# Fitting an antibody to a DUF3240 protein

How does an antibody grip a surface where greasy side chains sit among histidines, acids and amides? Covering the hydrophobic parts is favorable, but any polar group buried alongside them needs a new partner. That is the problem posed by this site of helices and loops on a DUF3240 family protein from Noviherbaspirillum.

Target: MTAPCDCLLTLVVPASIEDALLEHLAAHPEWADSLMVSHQDGMGKGAHLVTAMEKVRGRARMALVTMPMQAQQVDVLLASVRHQFPTPALSWWTVPLTAYGRSG

Starting antibody Fv: VH: EVQLVQSGAEVKKPGASVKVSCKASGYNSTYYNMHWVRQAPGQGLEWMGRINLYDGKANYAQKFQGRVTMTRDTSISTAYMELSRLRSDDTAVYYCARGYLDYWGQGTLVTVSS VL: QSVLTQPPSVSEAPRQRVTISCSGSSSNIGRDGVHWYQQLPGKAPKLLIYYNEYRKAGVSDRFSGSKSGTSASLAISGLQSEDEADYYCAALDSRLGIEVFGGGTKLTVL

Predicted complex (target, then binder):
């Protein structure tokens, strides 16, 4: 029996590593068994500009992966991502959840 | 299934070089680190370095700096470790391992003898 | 000379419980956690426990891991002769930017 989720973790990574990141997270359902993906253009310190077009525009295509989690497992998940993937463009935040549930 | 398959055993003379390959399959290896770890007979595990397969940047253990070169060929999902100026105490099994060392190759025995 | 410290050997009777210790520092075990590997003779290391306590899929629940501060333990309950192997702890050392290993512990089931 797992404790209920009490936070929402969002990871922000370059779109180029999205598929590898999702594969990694899918292999670790013990930390997060569901997630949502969205895409945005990133600017500033969080963007890692790679292509010539990105460097000209000053914007990078980013993947945002959002997961309900137990707060106590966030640090180990983040450690695993940094250890697995050598990207300098990882940023993240958490939001506390007052409630979490699923239908079914 | 994640698999790391290494090149076969090698016998070398002192002063030579050896290049070991590690072919990755069952996952997209381009975005992962690949580590090289060796084990001399009857000894423990010794980290040699890692290479970022995406950009080719490597970081080496200080002990091997200047003798080891790690490279990759992303078109065939393969990492390489080359060790030069071999001596008898380089006799070991050489392993590749990905990421947080969750999967390992089968090992490559390199024997250095005259 | 290993960065992480393990006893060189441990032994215990069949069906009993044994623990293997691993001592590190705040820049490795204390920050990034510890992994445990089983190495059977002539084989590559096999991941048993990752990030202190999580069991790799397919690994028996007789294996468990824990961490306290800069020290960690691997516990094996219900010992079987098949558990005879060398066991290594490992961690990322974030200050040095390297992977560090314990010296290995030979487990004998008497």
């Amino acid at each position: 029996m797992t404790a209920p989720c009490d936070c929402l973790l969002t990871l922000v990574v370059p779109a180029s590593i999205e598929d590898a990141l999702l594969e990694h997270l899918a292999a670790h359902p013990e930390w997060a068994d569901s997630l949502m993906v969205s895409h945005q253009d990133g600017m500033g310190k969080g963007a890692h500009l790679v292509t010539a077009m990105e460097k000209v525009r000053g914007r990078a295509r980013m993947a945002l992966v959002t997961m309900p989690m137990q707060a106590q497992q966030v640090d180990v998940l983040l450690a695993s991502v940094r250890h697995q993937f050598p990207t300098p463009a990882l940023s993240w935040w958490t939001v506390p959840l007052t409630a979490y549930g699923r239908s079914g | 299934e994640v698999q790391l398959v290494q090149s076969g055993a090698e016998v070398k003379k002192p002063g030579a070089s050896v290049k070991v390959s590690c072919k990755a399959s069952g996952y997209n290896s381009t975005y992962y680190n690949m580590h090289w770890v060796r084990q001399a007979p009857g000894q423990g595990l010794e980290w040699m370095g890692r290479i970022n397969l995406y950009d080719g940047k490597a970081n080496y253990a200080q002990k091997f700096q200047g003798r080891v070169t790690m490279t990759r060929d992303t078109s065939i999902s393969t990492a390489y470790m080359e060790l030069s100026r071999l001596r008898s105490d380089d006799t070991a099994v050489y392993y590749c391992a990905r990421g947080y060392l969750d999967y390992w190759g089968q090992g490559t025995l390199v024997t250095v003898s005259s | 000379q290993s960065v992480l410290t393990q006893p060189p050997s441990v032994s215990e009777a069949p069906r009993q419980r044994v623990t293997i210790s691993c001592s590190g520092s705040s820049s490795n075990i204390g920050r990034d956690g510890v992994h445990w590997y089983q190495q059977l003779p002539g084989k590559a290391p096999k991941l048993l426990i990752y990030y202190n306590e999580y069991r790799k899929a397919g690994v028996s629940d007789r294996f468990s891991g824990s961490k306290s501060g800069t020290s960690a333990s691997l516990a094996i309950s219900g010992l079987q002769s098949e558990d005879e192997a060398d066991y290594y702890c490992a961690a990322l050392d974030s200050r040095l930017g390297i992977e560090v290993f314990g010296g290995g512990t030979k487990l004998t089931v008497l």

All structures and changes in binding here come from computation, not measurement. H: and L: mark the antibody's heavy and light chains, each numbered sequentially, and unprefixed residues are the target's. Each variant is built on the running best and compared with it.

## H:p.Tyr27His and H:p.Tyr32Phe

In CDR-H1, H:Tyr27 grazes Glu23, while H:Tyr32 rests on Gln84 and Phe85. Would skipping this variant mean missing a better binder? No, predicted binding falls sharply.

No reliable pose emerges. Both mutations remove a tyrosine hydroxyl, but their effects cannot be separated.

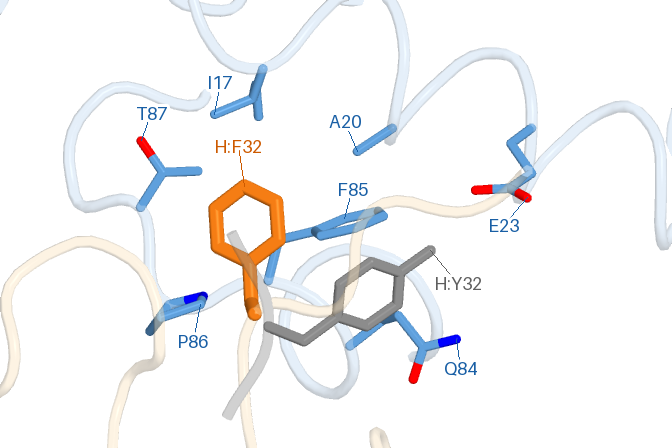
H:p.Tyr32Phe overlaid on the earlier pose near Gln84 and Phe85, with the old side chain gray, the new one orange and target residues blue. Dashes in these pictures mark polar contacts in a single prediction; the description keeps to bonds found in a majority of the models.

## H:p.Gly99Ser and L:p.Tyr51Leu

H:Gly99 in CDR-H3 brushes His83 and Gln84. L:Tyr51 in CDR-L2 covers Trp31, Val76, Ala79 and Ser80 and hydrogen-bonds to His83. Would binding suffer? Yes, severely, the prediction says.

The complex has no convincing arrangement. Leucine lacks tyrosine's flat ring and hydroxyl, a plausible cause, though serine could also crowd the loop.

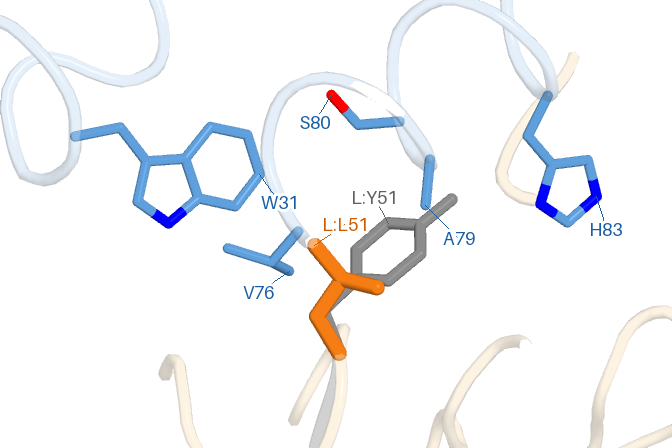
L:p.Tyr51Leu overlaid on the earlier pose beside Trp31, Val76 and His83.

## H:p.Asn33Leu and H:p.Leu101Arg

H:Asn33 in CDR-H1 lies against Pro86, and H:Leu101 in CDR-H3 skims His83. Does this variant enhance binding? No, it greatly reduces predicted binding.

Without a dependable pose, the cause is uncertain. Arginine may bring charge where a hydrophobic residue supports the loop.

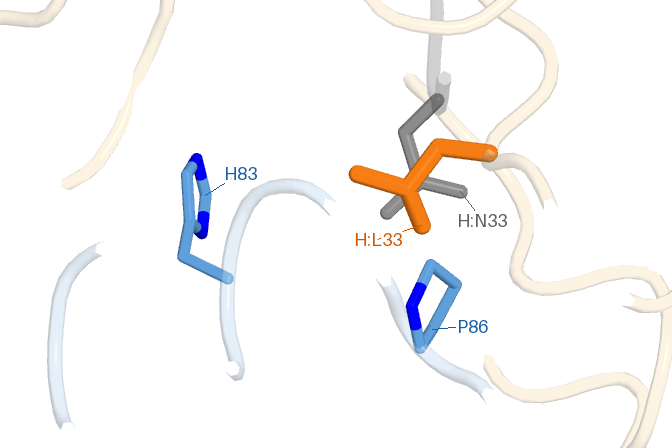
H:p.Asn33Leu with His83 and Pro86.

## H:p.Tyr100Met, L:p.Asp32Gln, L:p.Tyr51Phe and L:p.Glu99Asn

H:Tyr100 in CDR-H3 contacts His24, His28, His83 and Gln84, hydrogen-bonding to His28 and, through its backbone, to Gln84. L:Asp32 in CDR-L1 grazes Ala79, while L:Tyr51 and CDR-L3's L:Glu99 hydrogen-bond to His83. Gain, loss or wash? A large predicted loss.

No credible pose remains. Stripping hydrogen-bonding groups from around the histidines together may be too much.

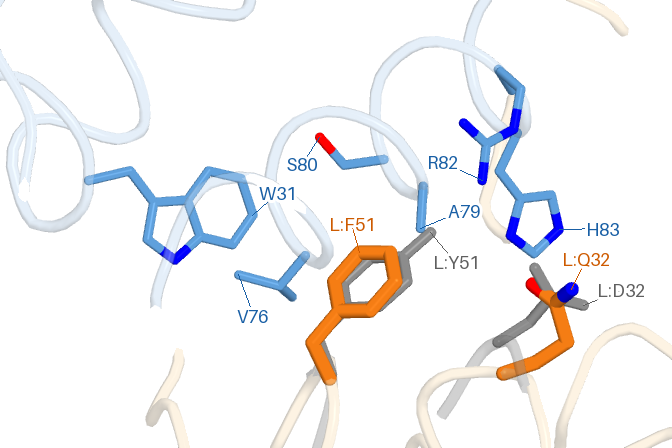
L:p.Tyr51Phe and L:p.Asp32Gln overlaid on the earlier pose near Trp31, Ala79 and His83.

## H:p.Asn28Lys, H:p.Asn33Val, L:p.Val34Pro and L:p.Leu92Met

H:Asn28 in CDR-H1 just reaches Glu23, and H:Asn33 meets Pro86. L:Val34 in CDR-L1 has no stable contact, and L:Leu92 in CDR-L3 leans on His83. What is the expected effect? Binding is expected to improve, making this the running best.

H:Lys28 forms a salt bridge with Asp19. H:Val33 keeps the Pro86 contact, L:Met92 keeps His83, and L:Pro34 stays off the target. Elsewhere, L:Tyr54 loses a hydrogen bond to Gln73. Compact, nonpolar valine may suit the proline ring, but the credit belongs to the group.

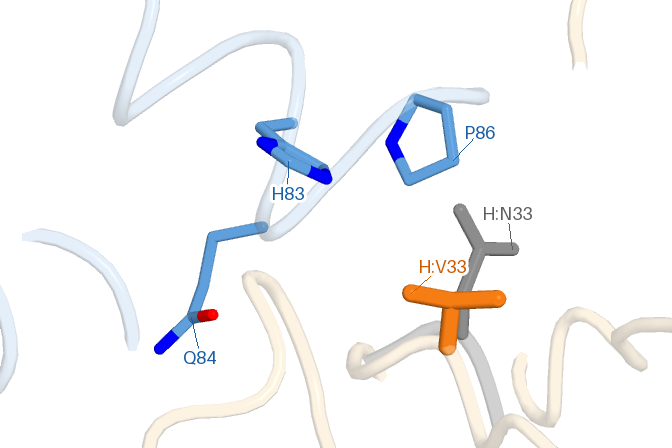
H:p.Asn33Val beside His83, Gln84 and Pro86.

## H:p.Gly26Ala, H:p.Tyr27Glu, H:p.Asp55Tyr and H:p.Arg98Asp

H:Gly26 and H:Tyr27 skim Glu23, H:Asp55 in CDR-H2 has no lasting contact, and H:Arg98 in CDR-H3 brushes Gln84. Will this variant bind worse? Yes, far worse by prediction.

The pose is unresolved, and such light contacts explain little. Added acids might repel Glu23 or unsettle the loops.

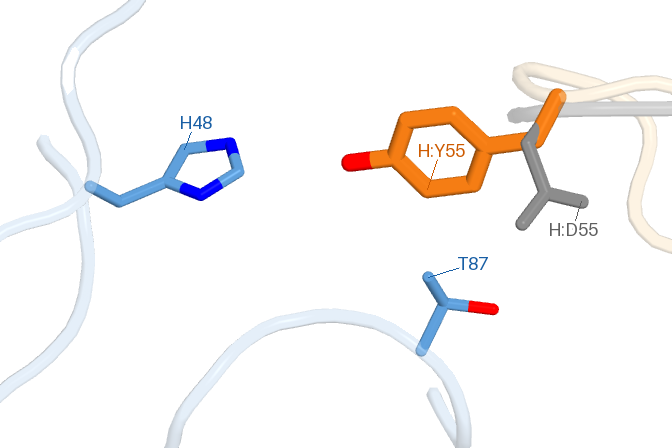
H:p.Asp55Tyr overlaid on the earlier pose with His48 and Thr87.

## H:p.Tyr31Gln and H:p.Tyr32Pro

In CDR-H1, H:Tyr31 lies on Ser16 and Ile17. H:Tyr32 contacts Gln84 and Phe85 and, in the running best, hydrogen-bonds to Glu23. Would we overlook a better binder by dropping this pair? No, computed binding declines steeply.

The antibody shifts. H:Gln31 hydrogen-bonds to Gln84, and H:Pro32 touches Ala20, Gln84 and Phe85. Despite new contacts elsewhere, H:Val33 leaves Pro86, and the hydrogen bonds from H:Tyr100 to Gln84 and L:Tyr50 to His28 disappear. Proline may distort the loop, and it cannot replace tyrosine's hydroxyl.

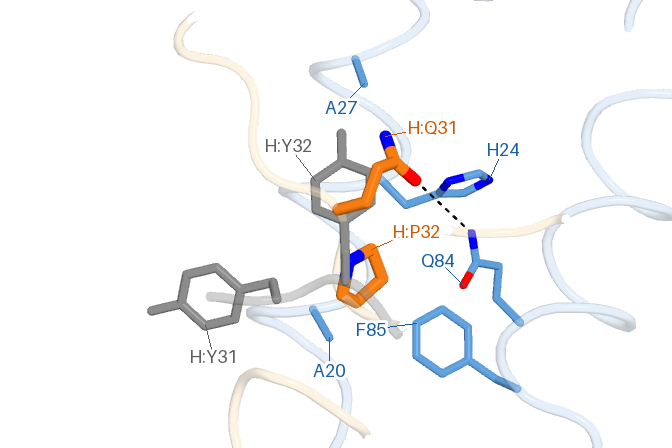
H:p.Tyr32Pro and H:p.Tyr31Gln near Ala20, Gln84 and Phe85, with the old binder overlaid on the new pose.

## H:p.Tyr100Leu and L:p.Tyr54Ile

H:Tyr100 sits among His24, His28 and His83, while L:Tyr54 in CDR-L2 covers Glu30, Trp31 and Val76. If both become aliphatic, does binding suffer? Yes, the predicted drop is large.

No trustworthy pose results. Branched side chains probably substitute poorly for flat rings here, and leucine cannot maintain the His28 hydrogen bond.

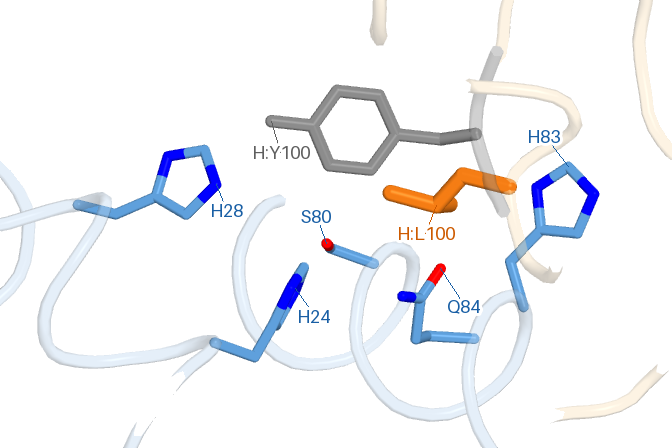
H:p.Tyr100Leu among His24, His28, His83 and Gln84.

## H:p.Lys28Asn and H:p.Tyr31Val

H:Lys28 pairs with Asp19, and H:Tyr31 rests on Ser16 and Ile17. Does this variant enhance binding? Yes, predicted binding improves, and it becomes the running best.

The restored H:Asn28 has no steady contact, while H:Val31 nestles against Ile17 and Phe85. L:Arg31 also loses an unfavorable proximity to Arg82. Valine's fit to this hydrophobic pair is a likely contributor, and the Asp19 salt bridge appears dispensable.

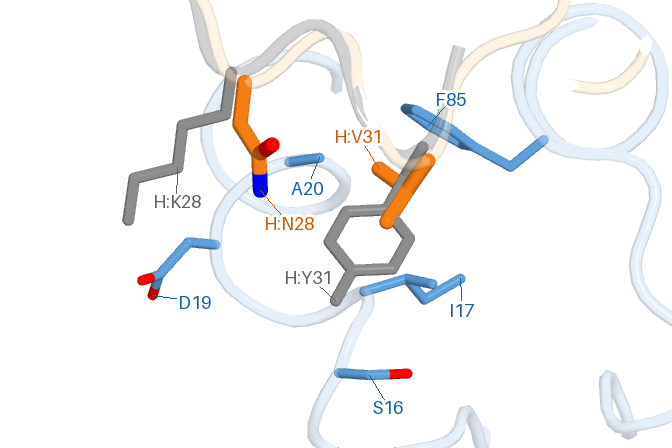
H:p.Tyr31Val and H:p.Lys28Asn near Ile17, Asp19 and Phe85.

## H:p.Asn28Lys and L:p.Ile98Val

Neither H:Asn28 nor CDR-L3's L:Ile98 holds a steady target contact. Better, worse or a wash? A predicted wash, so neither mutation is kept.

H:Lys28 touches Asp19 and Ala20 and makes a backbone hydrogen bond to Glu23, while L:Val98 remains uninvolved. These peripheral contacts seem to add little.

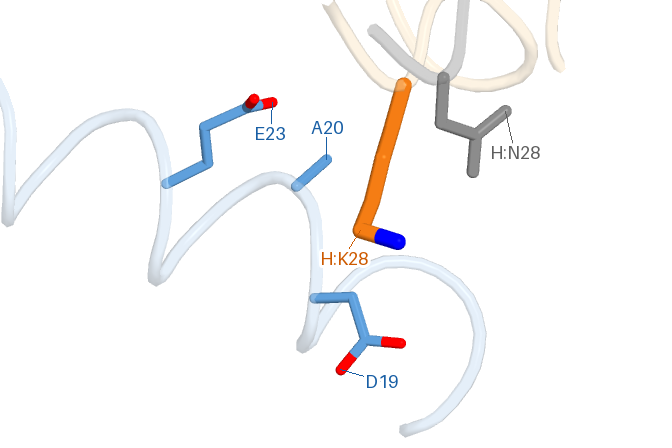
H:p.Asn28Lys with Asp19, Ala20 and Glu23.

## H:p.Gly26Leu, H:p.Asn52Asp, L:p.Tyr51Asp and L:p.Glu99Met

H:Gly26 grazes Glu23, and H:Asn52 in CDR-H2 hydrogen-bonds to Pro86's backbone. L:Tyr51 covers Trp31, Val76 and Ser80 and, like L:Glu99, bonds to His83. What should we expect? Greatly diminished binding is expected.

There is no reliable pose. Aspartate cannot ordinarily donate a hydrogen bond to a backbone carbonyl, and at L:51 it would put charge against a greasy patch. Either could contribute.

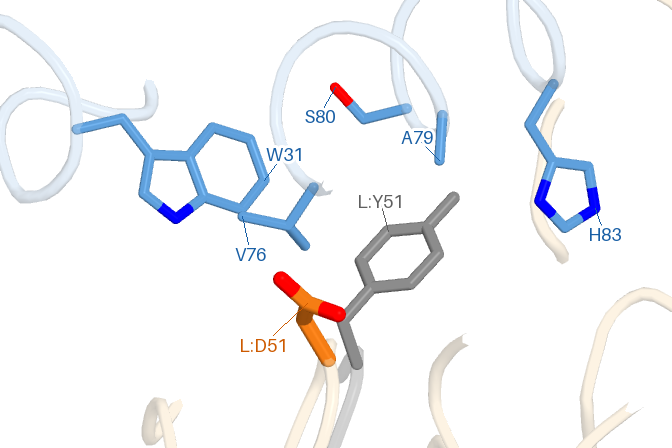
L:p.Tyr51Asp overlaid on the earlier pose beside Trp31, Val76 and His83.

## H:p.Tyr100Glu and L:p.Tyr51Leu

H:Tyr100 hydrogen-bonds to His28 and L:Tyr51 to His83, each with its ring against the target. Is this variant going to bind worse? Yes, it is predicted to be much worse.

No convincing complex forms. Losing both rings likely leaves the site poorly filled, and burying glutamate may add a cost.

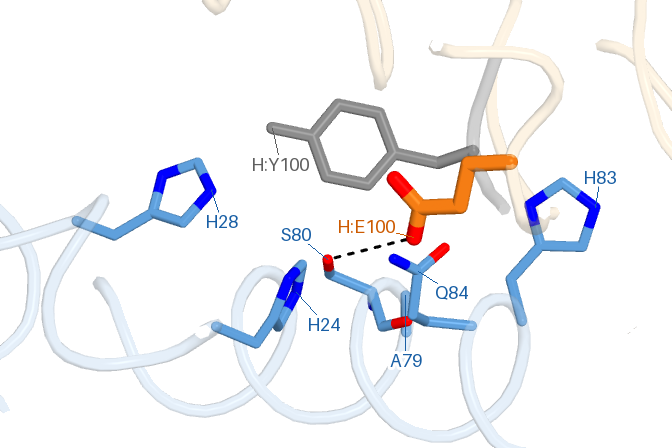
H:p.Tyr100Glu among His24, His28, His83 and Gln84.

## H:p.Asn28Lys and L:p.Glu99Thr

H:Asn28 is off the target, while L:Glu99 touches and hydrogen-bonds to His83. Would skipping this pair mean missing a better binder? Yes, it is predicted to bind better and becomes the running best.

H:Lys28 meets Ala20, and L:Thr99 has no steady contact. L:Tyr51 now packs against His83 as H:Tyr100 withdraws from it. L:Asp32 gains a salt bridge to Arg82, although L:Arg31 also approaches that like charge. Since lysine brought no gain alongside L:Val98, threonine may be the main contributor, perhaps by letting the light chain resettle.

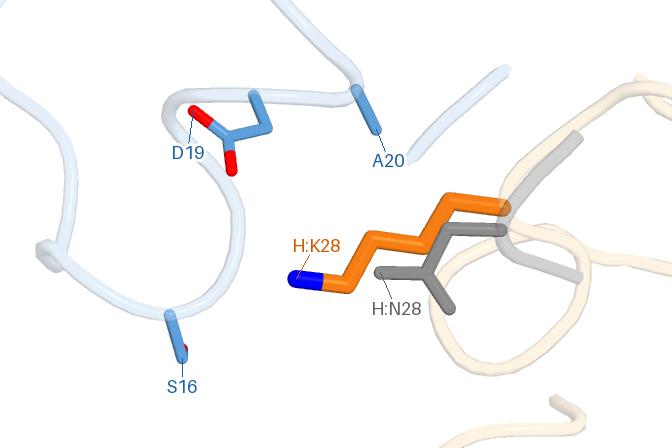
H:p.Asn28Lys near Ser16, Asp19 and Ala20.

## L:p.Met92Tyr and L:p.Ser94Arg

In CDR-L3, L:Met92 leans on His83, and L:Ser94 lacks a stable contact. Would these mutations hurt binding? No, predicted binding holds steady, and the running best stands.

L:Tyr92 keeps the His83 contact. L:Arg94 approaches Arg82 as L:Arg31 leaves it, and L:Asp32 trades its salt bridge for contact with His83. The changes may roughly cancel.

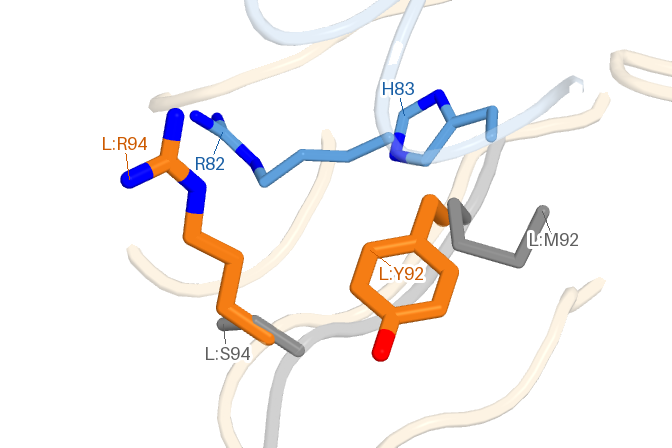
L:p.Met92Tyr and L:p.Ser94Arg beside Arg82 and His83.

## H:p.Tyr100Asn and L:p.Tyr54Met

H:Tyr100 contacts His24, His28 and Gln84, and L:Tyr54 covers Glu30, Trp31 and Val76. Does this variant improve binding? No, modelled binding weakens greatly.

H:Asn100 retains the backbone bond to Gln84 and hydrogen-bonds to Ser80, but loses both histidines. L:Met54 keeps only Val76. L:Tyr51 gains a bond to Ala79's backbone but leaves Trp31. The new hydrogen bonds apparently cannot repay the lost aromatic packing.

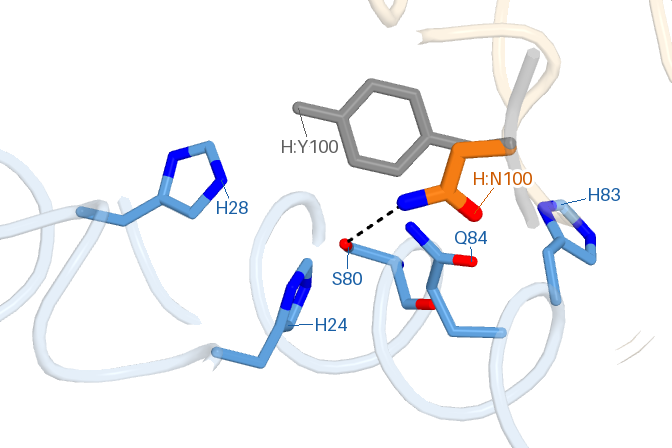
H:p.Tyr100Asn with His24, His28, Ser80 and Gln84.

## What the predictions favor

The best design overall carries H:p.Asn28Lys, H:p.Tyr31Val, H:p.Asn33Val, L:p.Val34Pro, L:p.Leu92Met and L:p.Glu99Thr. Its modelled interface is confident, and its predicted binding is far better than the start's.

Final Fv: VH: EVQLVQSGAEVKKPGASVKVSCKASGYKSTVYVMHWVRQAPGQGLEWMGRINLYDGKANYAQKFQGRVTMTRDTSISTAYMELSRLRSDDTAVYYCARGYLDYWGQGTLVTVSS VL: QSVLTQPPSVSEAPRQRVTISCSGSSSNIGRDGPHWYQQLPGKAPKLLIYYNEYRKAGVSDRFSGSKSGTSASLAISGLQSEDEADYYCAAMDSRLGITVFGGGTKLTVL

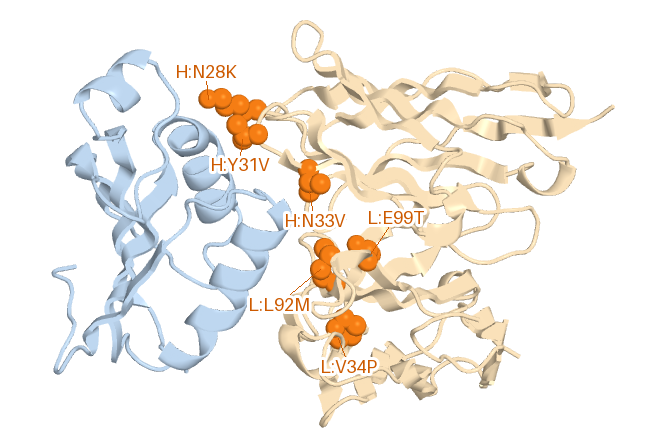
The whole final complex, with the target pale blue, the binder pale orange and side chains that differ from the start as orange spheres.

The predictions favor a core of tyrosines: H:Tyr100 at His24, His28 and Gln84; L:Tyr51 across Trp31, Val76 and His83; L:Tyr54 at Glu30, Trp31 and Val76; and H:Tyr32 at Gln84 and Phe85. Every variant replacing any of them fares far worse, though always with other mutations present. L:Tyr50, never varied, adds contacts with His28, Glu30 and Trp31.

Around that core, they favor compact hydrophobic residues at H:31, against Ile17 and Phe85, and at H:33, against Pro86, with H:Asn52 bonding to the Pro86 backbone. L:92 accepts leucine, methionine or tyrosine beside His83. L:99 can be a small threonine, L:Asp32 offers Arg82 a partner, and H:28 needs no salt bridge.

The changes to avoid appear to be trading core tyrosines for aliphatic or small polar residues, putting acids in their place, and introducing proline at H:32.